The target is a YCII-related domain-containing protein from Acetobacteraceae.

Target sequence: MPQYVVIAWDGTDAGAPARRLAARPAHLDNVAPMVEAGRLKIGGAIVDEAGGMIGSVCILDVASREELDHWLATDPYVTGKVWQKIEVHPMRIAVQARHG

Starting minibinder: MSIEEEVKELLKELKKGIKRFKKKIKKKKKEEGSSKKIERFMKYLKSFKIKYEEVKELSKDPKENKKELKRLLTMLIDALDQLEYEFDNADDYD

Modelled complex:
């Protein structure tokens, strides 16, 4: 199954943190089936020095780039204008920690 | 209650919540000093205040979709409540 890394950046305007916080419950609901299906392998926030969330990293197994693009287009962080800049790169997982 | 009145009441609720939470954070800072936790939550609160002002200005435009403003305000109020809960229950390990 093809693997992709998604690197997404929040907006840099002063309203961006509130947008992320408001959309976060719906985003987590949207990603939960992907985690359960084994499609979202790693998901996390990129943080600034104070621990504030400023972006996201996702590593995914999906059937195609088209499937990934459709999922991204409907994610609450996209529809809620949390992510303003999104990079997608094909990749391969080479090493994965088993116990943490 | 009309949609316009509902939006007005939600704006009042959000403003009141922002004010209350700011006072709480400032009290904690006075008692315990500055920290990365205090800085983080003040930044979050500033973002909510900016969104409050933006939605307040949008609510004055008769062409704006008031139903969408209501939805957004409800989400912001819920997020602010959750943020305050996190502030109250988070350890100061920053």
């Amino acid at each position: 199954m093809p693997q992709y890394v998604v690197i997404a950046w929040d907006g840099t305007d002063a309203g961006a943190p509130a947008r992320r916080l408001a959309a976060r419950p719906a985003h987590l609901d949207n990603v939960a089936p992907m985690v359960e299906a084994g499609r979202l392998k790693i998901g996390g926030a990129i943080v600034d020095e104070a621990g504030g969330m400023i972006g996201s990293v996702c590593i995914l197994d999906v059937a195609s780039r088209e499937e990934l693009d459709h999922w991204l287009a409907t994610d609450p962080y996209v529809t809620g204008k949390v992510w303003q800049k999104i990079e997608v790169h094909p990749m391969r997982i080479a090493v994965q920690a088993r116990h943490g | 209650m009309s949609i316009e009145e509902e939006v007005k009441e939600l704006l009042k609720e959000l403003k009141k919540g922002i004010k209350r939470f700011k006072k709480k954070i400032k009290k904690k800072k006075k008692e315990e000093g500055s920290s990365k936790k205090i800085e983080r939550f003040m930044k979050y609160l500033k973002s909510f205040k900016i969104k409050y002002e933006e939605v307040k200005e949008l609510s004055k435009d008769p062409k704006e979709n008031k139903k969408e403003l209501k939805r957004l305000l409800t989400m912001l109020i819920d997020a602010l409540d959750q943020l305050e809960y996190e502030f109250d229950n988070a350890d100061d390990y920053d």

All structures here are predicted, and every effect comes from a computed assessment of the interface rather than a measurement.

The first mutant is K51->E, in the binder's second helix. The starting design has no reliable placement on the target, so the lysine has no known partners. The mutant ranks far higher and becomes the current lead. E51 lies against the target's G15, A18 and R19 and forms a salt bridge with R19. Replacing a positive charge with a negative one beside that arginine probably explains the gain, despite the target's nearby D13.

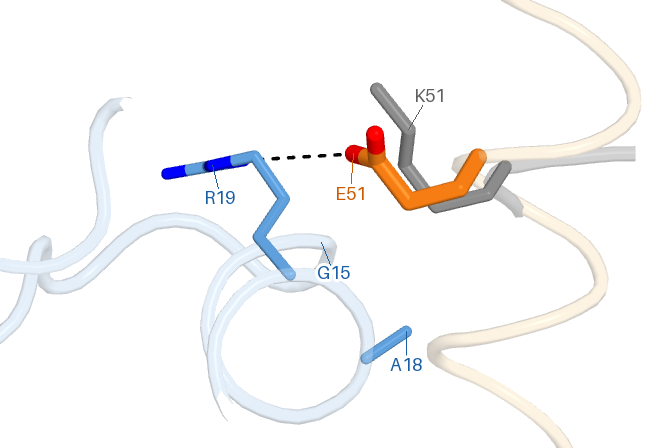
K51->E beside the target's G15, A18 and R19, with the old side chain gray, the new one orange and target residues blue. These views use one predicted model apiece and draw its polar contacts as dashes; the text follows the consensus of the predictions, so the two can differ.

Next comes R71->Y, in the third helix, where the arginine makes no consistent contact. This is predicted to weaken binding sharply, and the change is dropped. The mutant has no convincing placement, and the contacts do not say why.

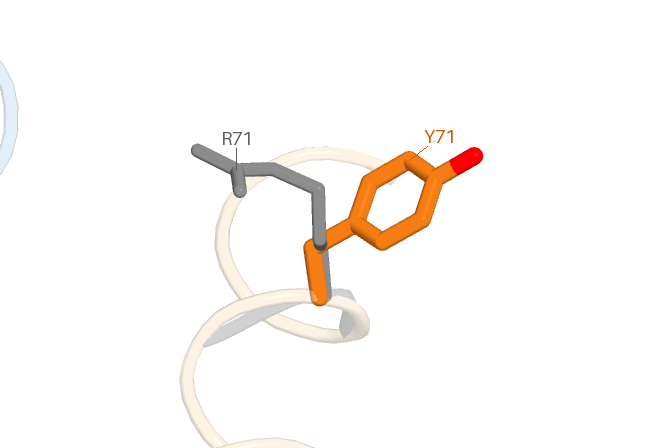
R71->Y overlaid on the lead's pose, with no target residue near enough to draw.

In I3->V + Y44->M + L58->K + N65->D, only Y44 starts at the interface, resting on the target's P17 and L21 and hydrogen bonding to its M53 backbone. The mutant is expected to be a stronger binder, and all four changes are kept. M44 preserves the nonpolar packing without the hydrogen bond. The binder's R40 lets go of the target, while its I50, L76 and A79 pick up the target's A14, A18 and A22, respectively. A snugger fit along that stretch may be responsible, though no single change can be credited.

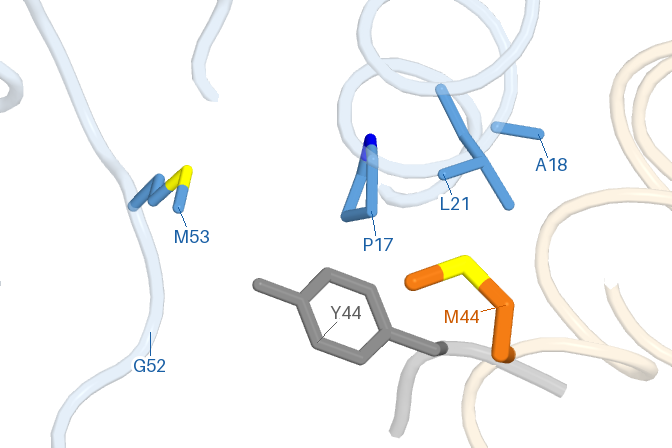
Y44->M with the target's P17, A18, L21, G52 and M53.

V55->L + A90->G alters a second-helix residue and a loop residue, neither in regular contact with the target. It ranks higher and becomes the current lead. The new side chains also stay off the interface, and the binder's E51 loses touch with the target's G15, so the contacts leave the gain unexplained.

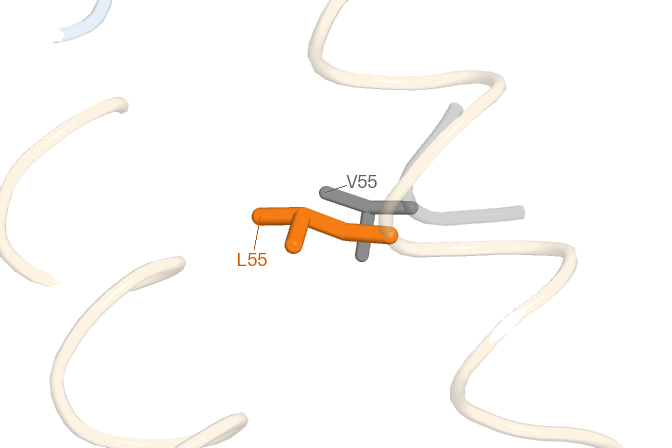
V55->L, with no target residue within drawing range.

A79->V enlarges a third-helix alanine that sits against the target's L21 and A22. The mutant is expected to be a much weaker binder and is set aside. It no longer docks reliably, perhaps because a branched side chain needs more room than these closely spaced helices allow.

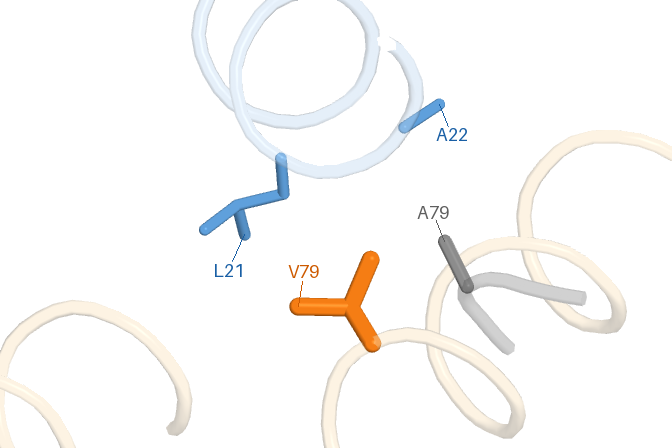
A79->V next to the target's L21 and A22.

S47->L + I50->T + L72->F + M75->D spans both contacting helices. S47 hydrogen bonds to the backbone of the target's A14, G15 and A18 and touches its P17. I50 rests on the target's A14 and G15, L72 grazes its T79 and G80, and M75 covers its A22 and A23. The mutant ranks far lower, with no dependable pose. Leucine cannot supply the serine's side-chain hydrogen bonds, and aspartate puts a charge against two alanines, so there are several suspects.

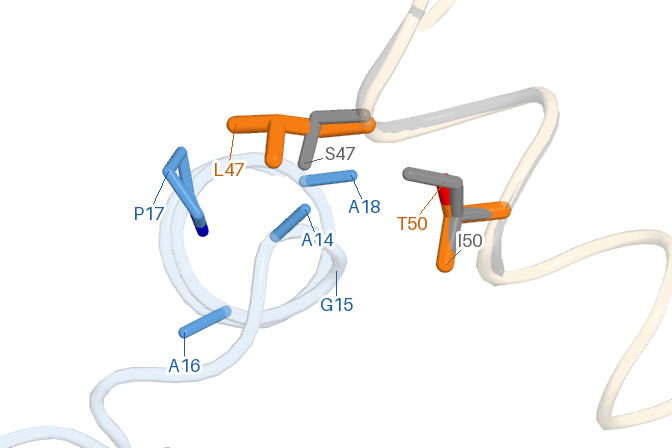
S47->L and I50->T overlaid on the lead's pose, near target residues A14 to A18.

S47->A + F48->M + E51->Q + L72->V revisits the serine and the lightly touching leucine. It also replaces F48, which lies on the target's A18 and L21, and E51, the partner of its R19. Binding is predicted to weaken greatly, and no clear placement survives. Removing both the hydroxyl and the negative charge could be the cause, but the changes cannot be separated.

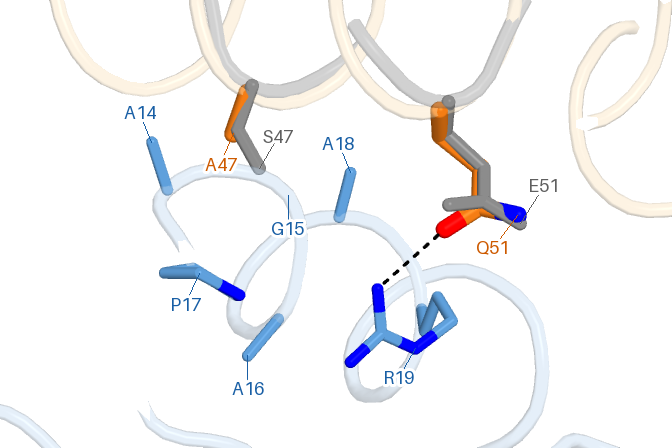
S47->A and E51->Q along target residues A14 to R19.

K12->R + M44->Y + S47->G + I50->E combines a first-helix residue away from the interface with three that line the target between A14 and L21. It ranks about the same, so the current lead stays. The pose shifts: Y44 regains its hydrogen bond to the target's M53, and the binder's K36, E39 and R40 reach the target's A50. E50 keeps the isoleucine's partners. These gains may offset G47, which only brushes the target, and the binder's M75 slipping off the target's A23.

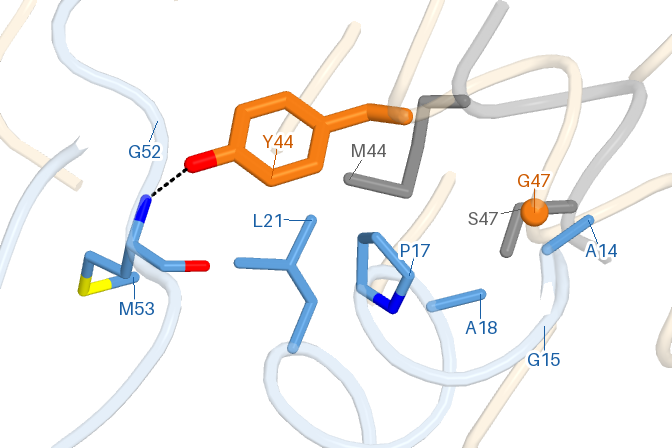
M44->Y and S47->G with the target's A14, G15, P17, A18, L21, G52 and M53.

S47->G + D91->E again removes the hydrogen-bonding serine, this time alongside a change to a loop residue with no regular partner. This mutant is expected to be a weaker binder and is not kept. G47 merely skims the target's A14, G15 and A18, while the binder's M44 and L76 lose the target's L21 and A18, respectively. Since E91 stays clear of the target, the missing hydroxyl is the likelier cause.

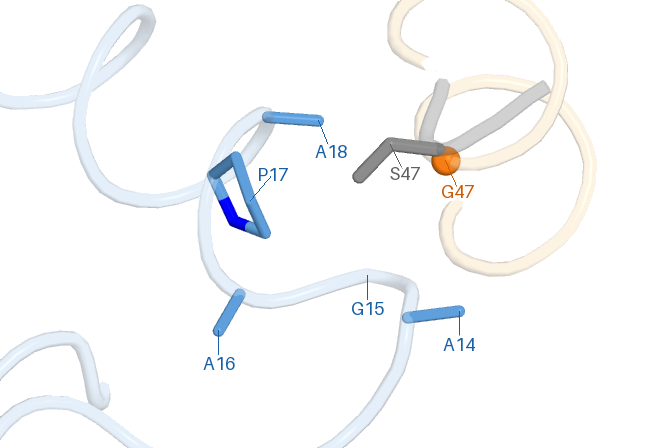
S47->G beside target residues A14 to A18.

M44->G + S47->R + R71->E + L72->E changes the methionine on the target's P17 and L21, the backbone-bonding serine, and two residues by its T79. In the current lead, R71 now hydrogen bonds to that threonine, while L72 just reaches it. The mutant ranks far lower and has no trustworthy pose. Lost packing at 44 and a bulky arginine against the target's backbone are both plausible contributors.

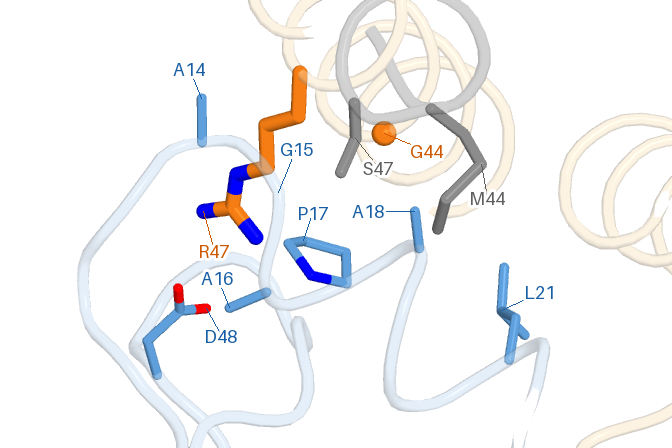
S47->R and M44->G with target residues A14 to A18, L21 and D48.

S47->P + F48->L + E51->L + E68->F replaces three second-helix residues that meet the target's A14 to L21 stretch, plus a glutamate that grazes its T79. The prediction is for much weaker binding, without a settled placement. Proline may distort the helix, and leucine at 51 cannot pair with the target's R19.

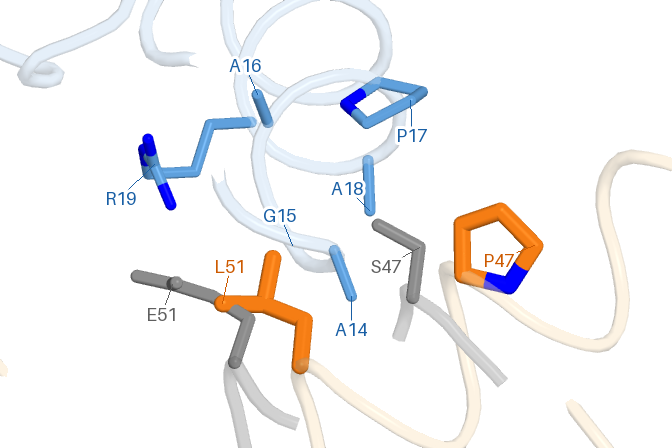
S47->P and E51->L along target residues A14 to R19.

L72->V alone trims the side chain that lightly touches the target's T79 and G80. The ranking is essentially unchanged, and leucine stays. V72 makes no lasting contact, suggesting that the leucine contributes little here and that this change did not by itself sink the earlier mutant containing it.

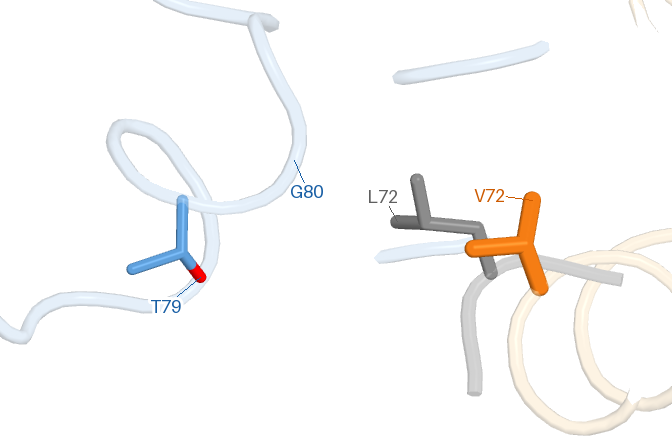
L72->V near the target's T79 and G80.

M44->S + F48->Y + L72->Y + D94->P changes both second-helix residues on the target's L21, the peripheral leucine, and the binder's free last residue. It is expected to be a far weaker binder, and its placement is uncertain. Bringing hydroxyls onto the nonpolar patch formed by the target's P17, A18 and L21 may be costly, though nothing isolates that effect.

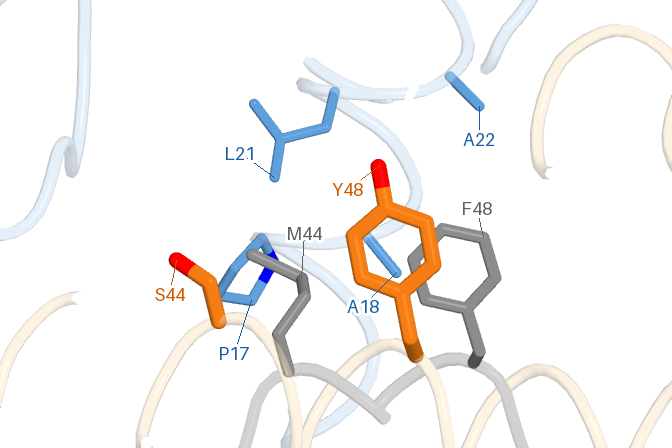
F48->Y and M44->S with the target's P17, A18, L21 and A22.

L72->A cuts further into the side chain at the edge of the target's T79 and G80. It ranks level with the current lead, which is retained. Like valine, alanine makes no regular contact, again implying that bulk here is dispensable in this design.

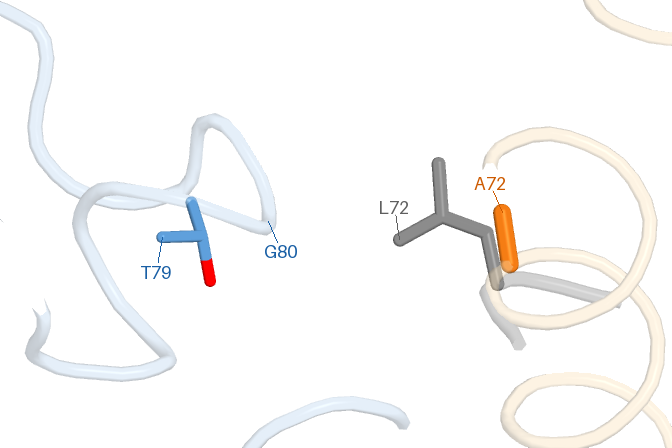
L72->A near the target's T79 and G80.

E51->F + A79->S replaces the glutamate paired with the target's R19 and the alanine against its L21 and A22. The pair is predicted to weaken binding severely, leaving no reliable pose. The lost salt bridge could be responsible, as could a polar group in a tight nonpolar spot.

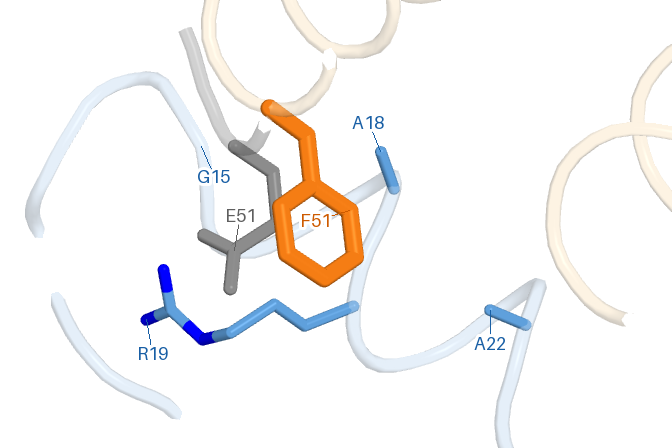
E51->F with the target's G15, A18, R19 and A22.

M44->P + S47->A + E51->G + D94->S removes the packing methionine, the hydrogen-bonding serine and the salt-bridging glutamate, and alters the noncontacting chain end. It ranks far lower, with no clear docking position. Besides giving up those interactions, proline and glycine probably destabilize the second helix.

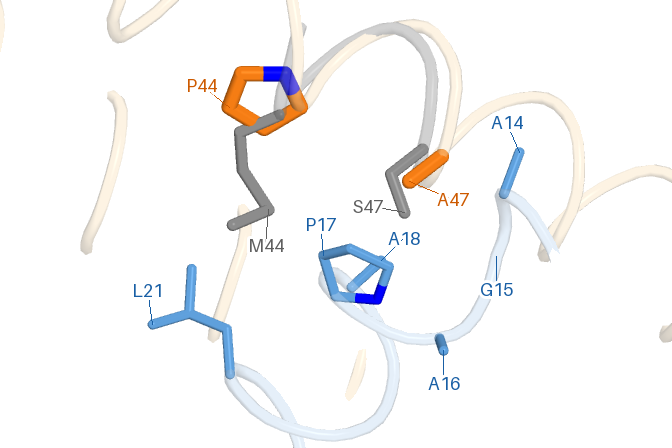
S47->A and M44->P overlaid on the lead's pose, near target residues A14 to A18 and L21.

R71->Y is tried again, now in a design where the arginine hydrogen bonds to the target's T79. This time it is predicted to strengthen binding, and it joins the current lead. Y71 both hydrogen bonds to T79 and packs against it. The binder's E68 gains a salt bridge with the target's K81, and L72 settles on the target's G80 and K81, although the binder's A79 loses the target's L21. The intervening changes may have brought position 71 close enough for the ring to help.

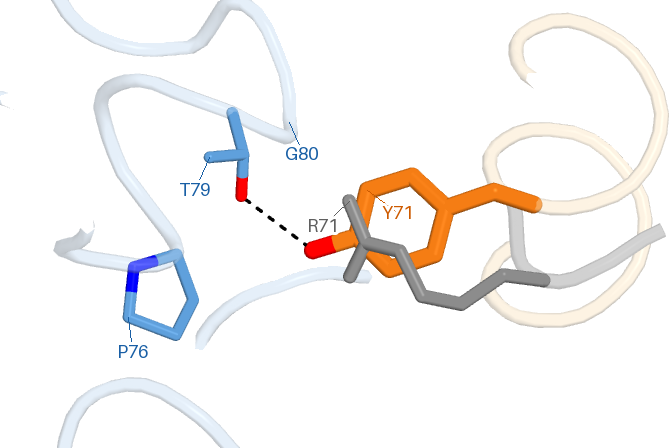
R71->Y with the target's P76, T79 and G80.

E68->D + L83->I makes two conservative changes in the third helix, at the partners of the target's K81 and L21, respectively. The mutant ranks far lower and is discarded. Both contacts persist, and the binder's A79 even regains the target's L21, so the contacts do not explain the drop. One possibility is that aspartate and isoleucine suit a helix less well than the residues they replace.

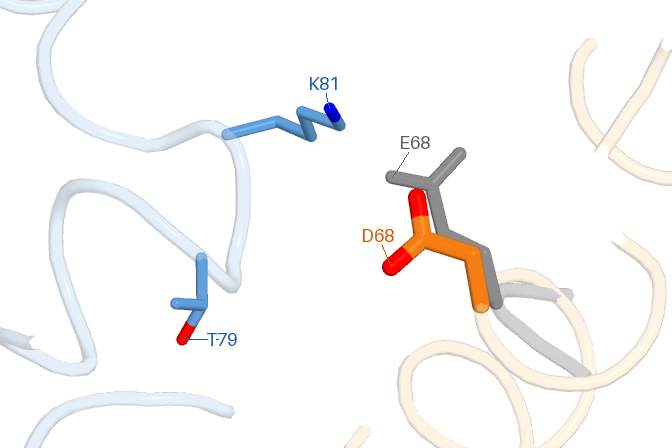
E68->D near the target's T79 and K81.

The best design overall carries I3->V + Y44->M + K51->E + V55->L + L58->K + N65->D + R71->Y + A90->G. It ranks far above the start and has a confidently predicted interface.

Final sequence: MSVEEEVKELLKELKKGIKRFKKKIKKKKKEEGSSKKIERFMKMLKSFKIEYEELKEKSKDPKEDKKELKYLLTMLIDALDQLEYEFDNGDDYD

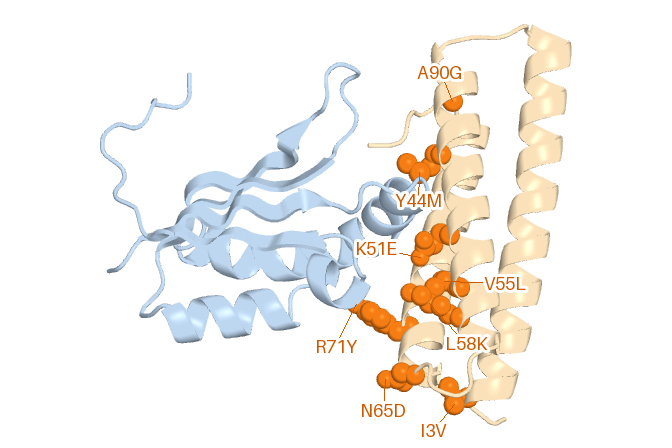
The final complex, with the target pale blue, the binder pale orange and side chains that differ from the start as orange spheres.

For this target, the predictions favor two binder helices lying against the stretch from A14 to A23. The best-supported feature is a negative charge at binder position 51, facing the target's R19. A serine at 47 appears useful for hydrogen bonding to the backbone of the target's A14 and A18, and glycine holds level there only with other changes and a shifted pose.

Around these, the binder's M44, F48, I50, M75, L76 and L83 provide mostly nonpolar cover for the target's A14, P17, A18, L21, A22 and A23. Tyrosine can also serve at 44 and glutamate at 50, at least in combination, while 79 seems to need the small size of alanine. At the second patch, tyrosine at 71 is favored once that position reaches the target's T79, with the binder's E68 pairing with the target's K81. Position 72 tolerated smaller side chains before that tyrosine arrived.

The predictions argue against branching at 79 and against shortening E68 together with swapping L83 for isoleucine. Removing the charge at 51, or putting proline, glycine or serine at 44, also looks risky, although those changes were only tried alongside others.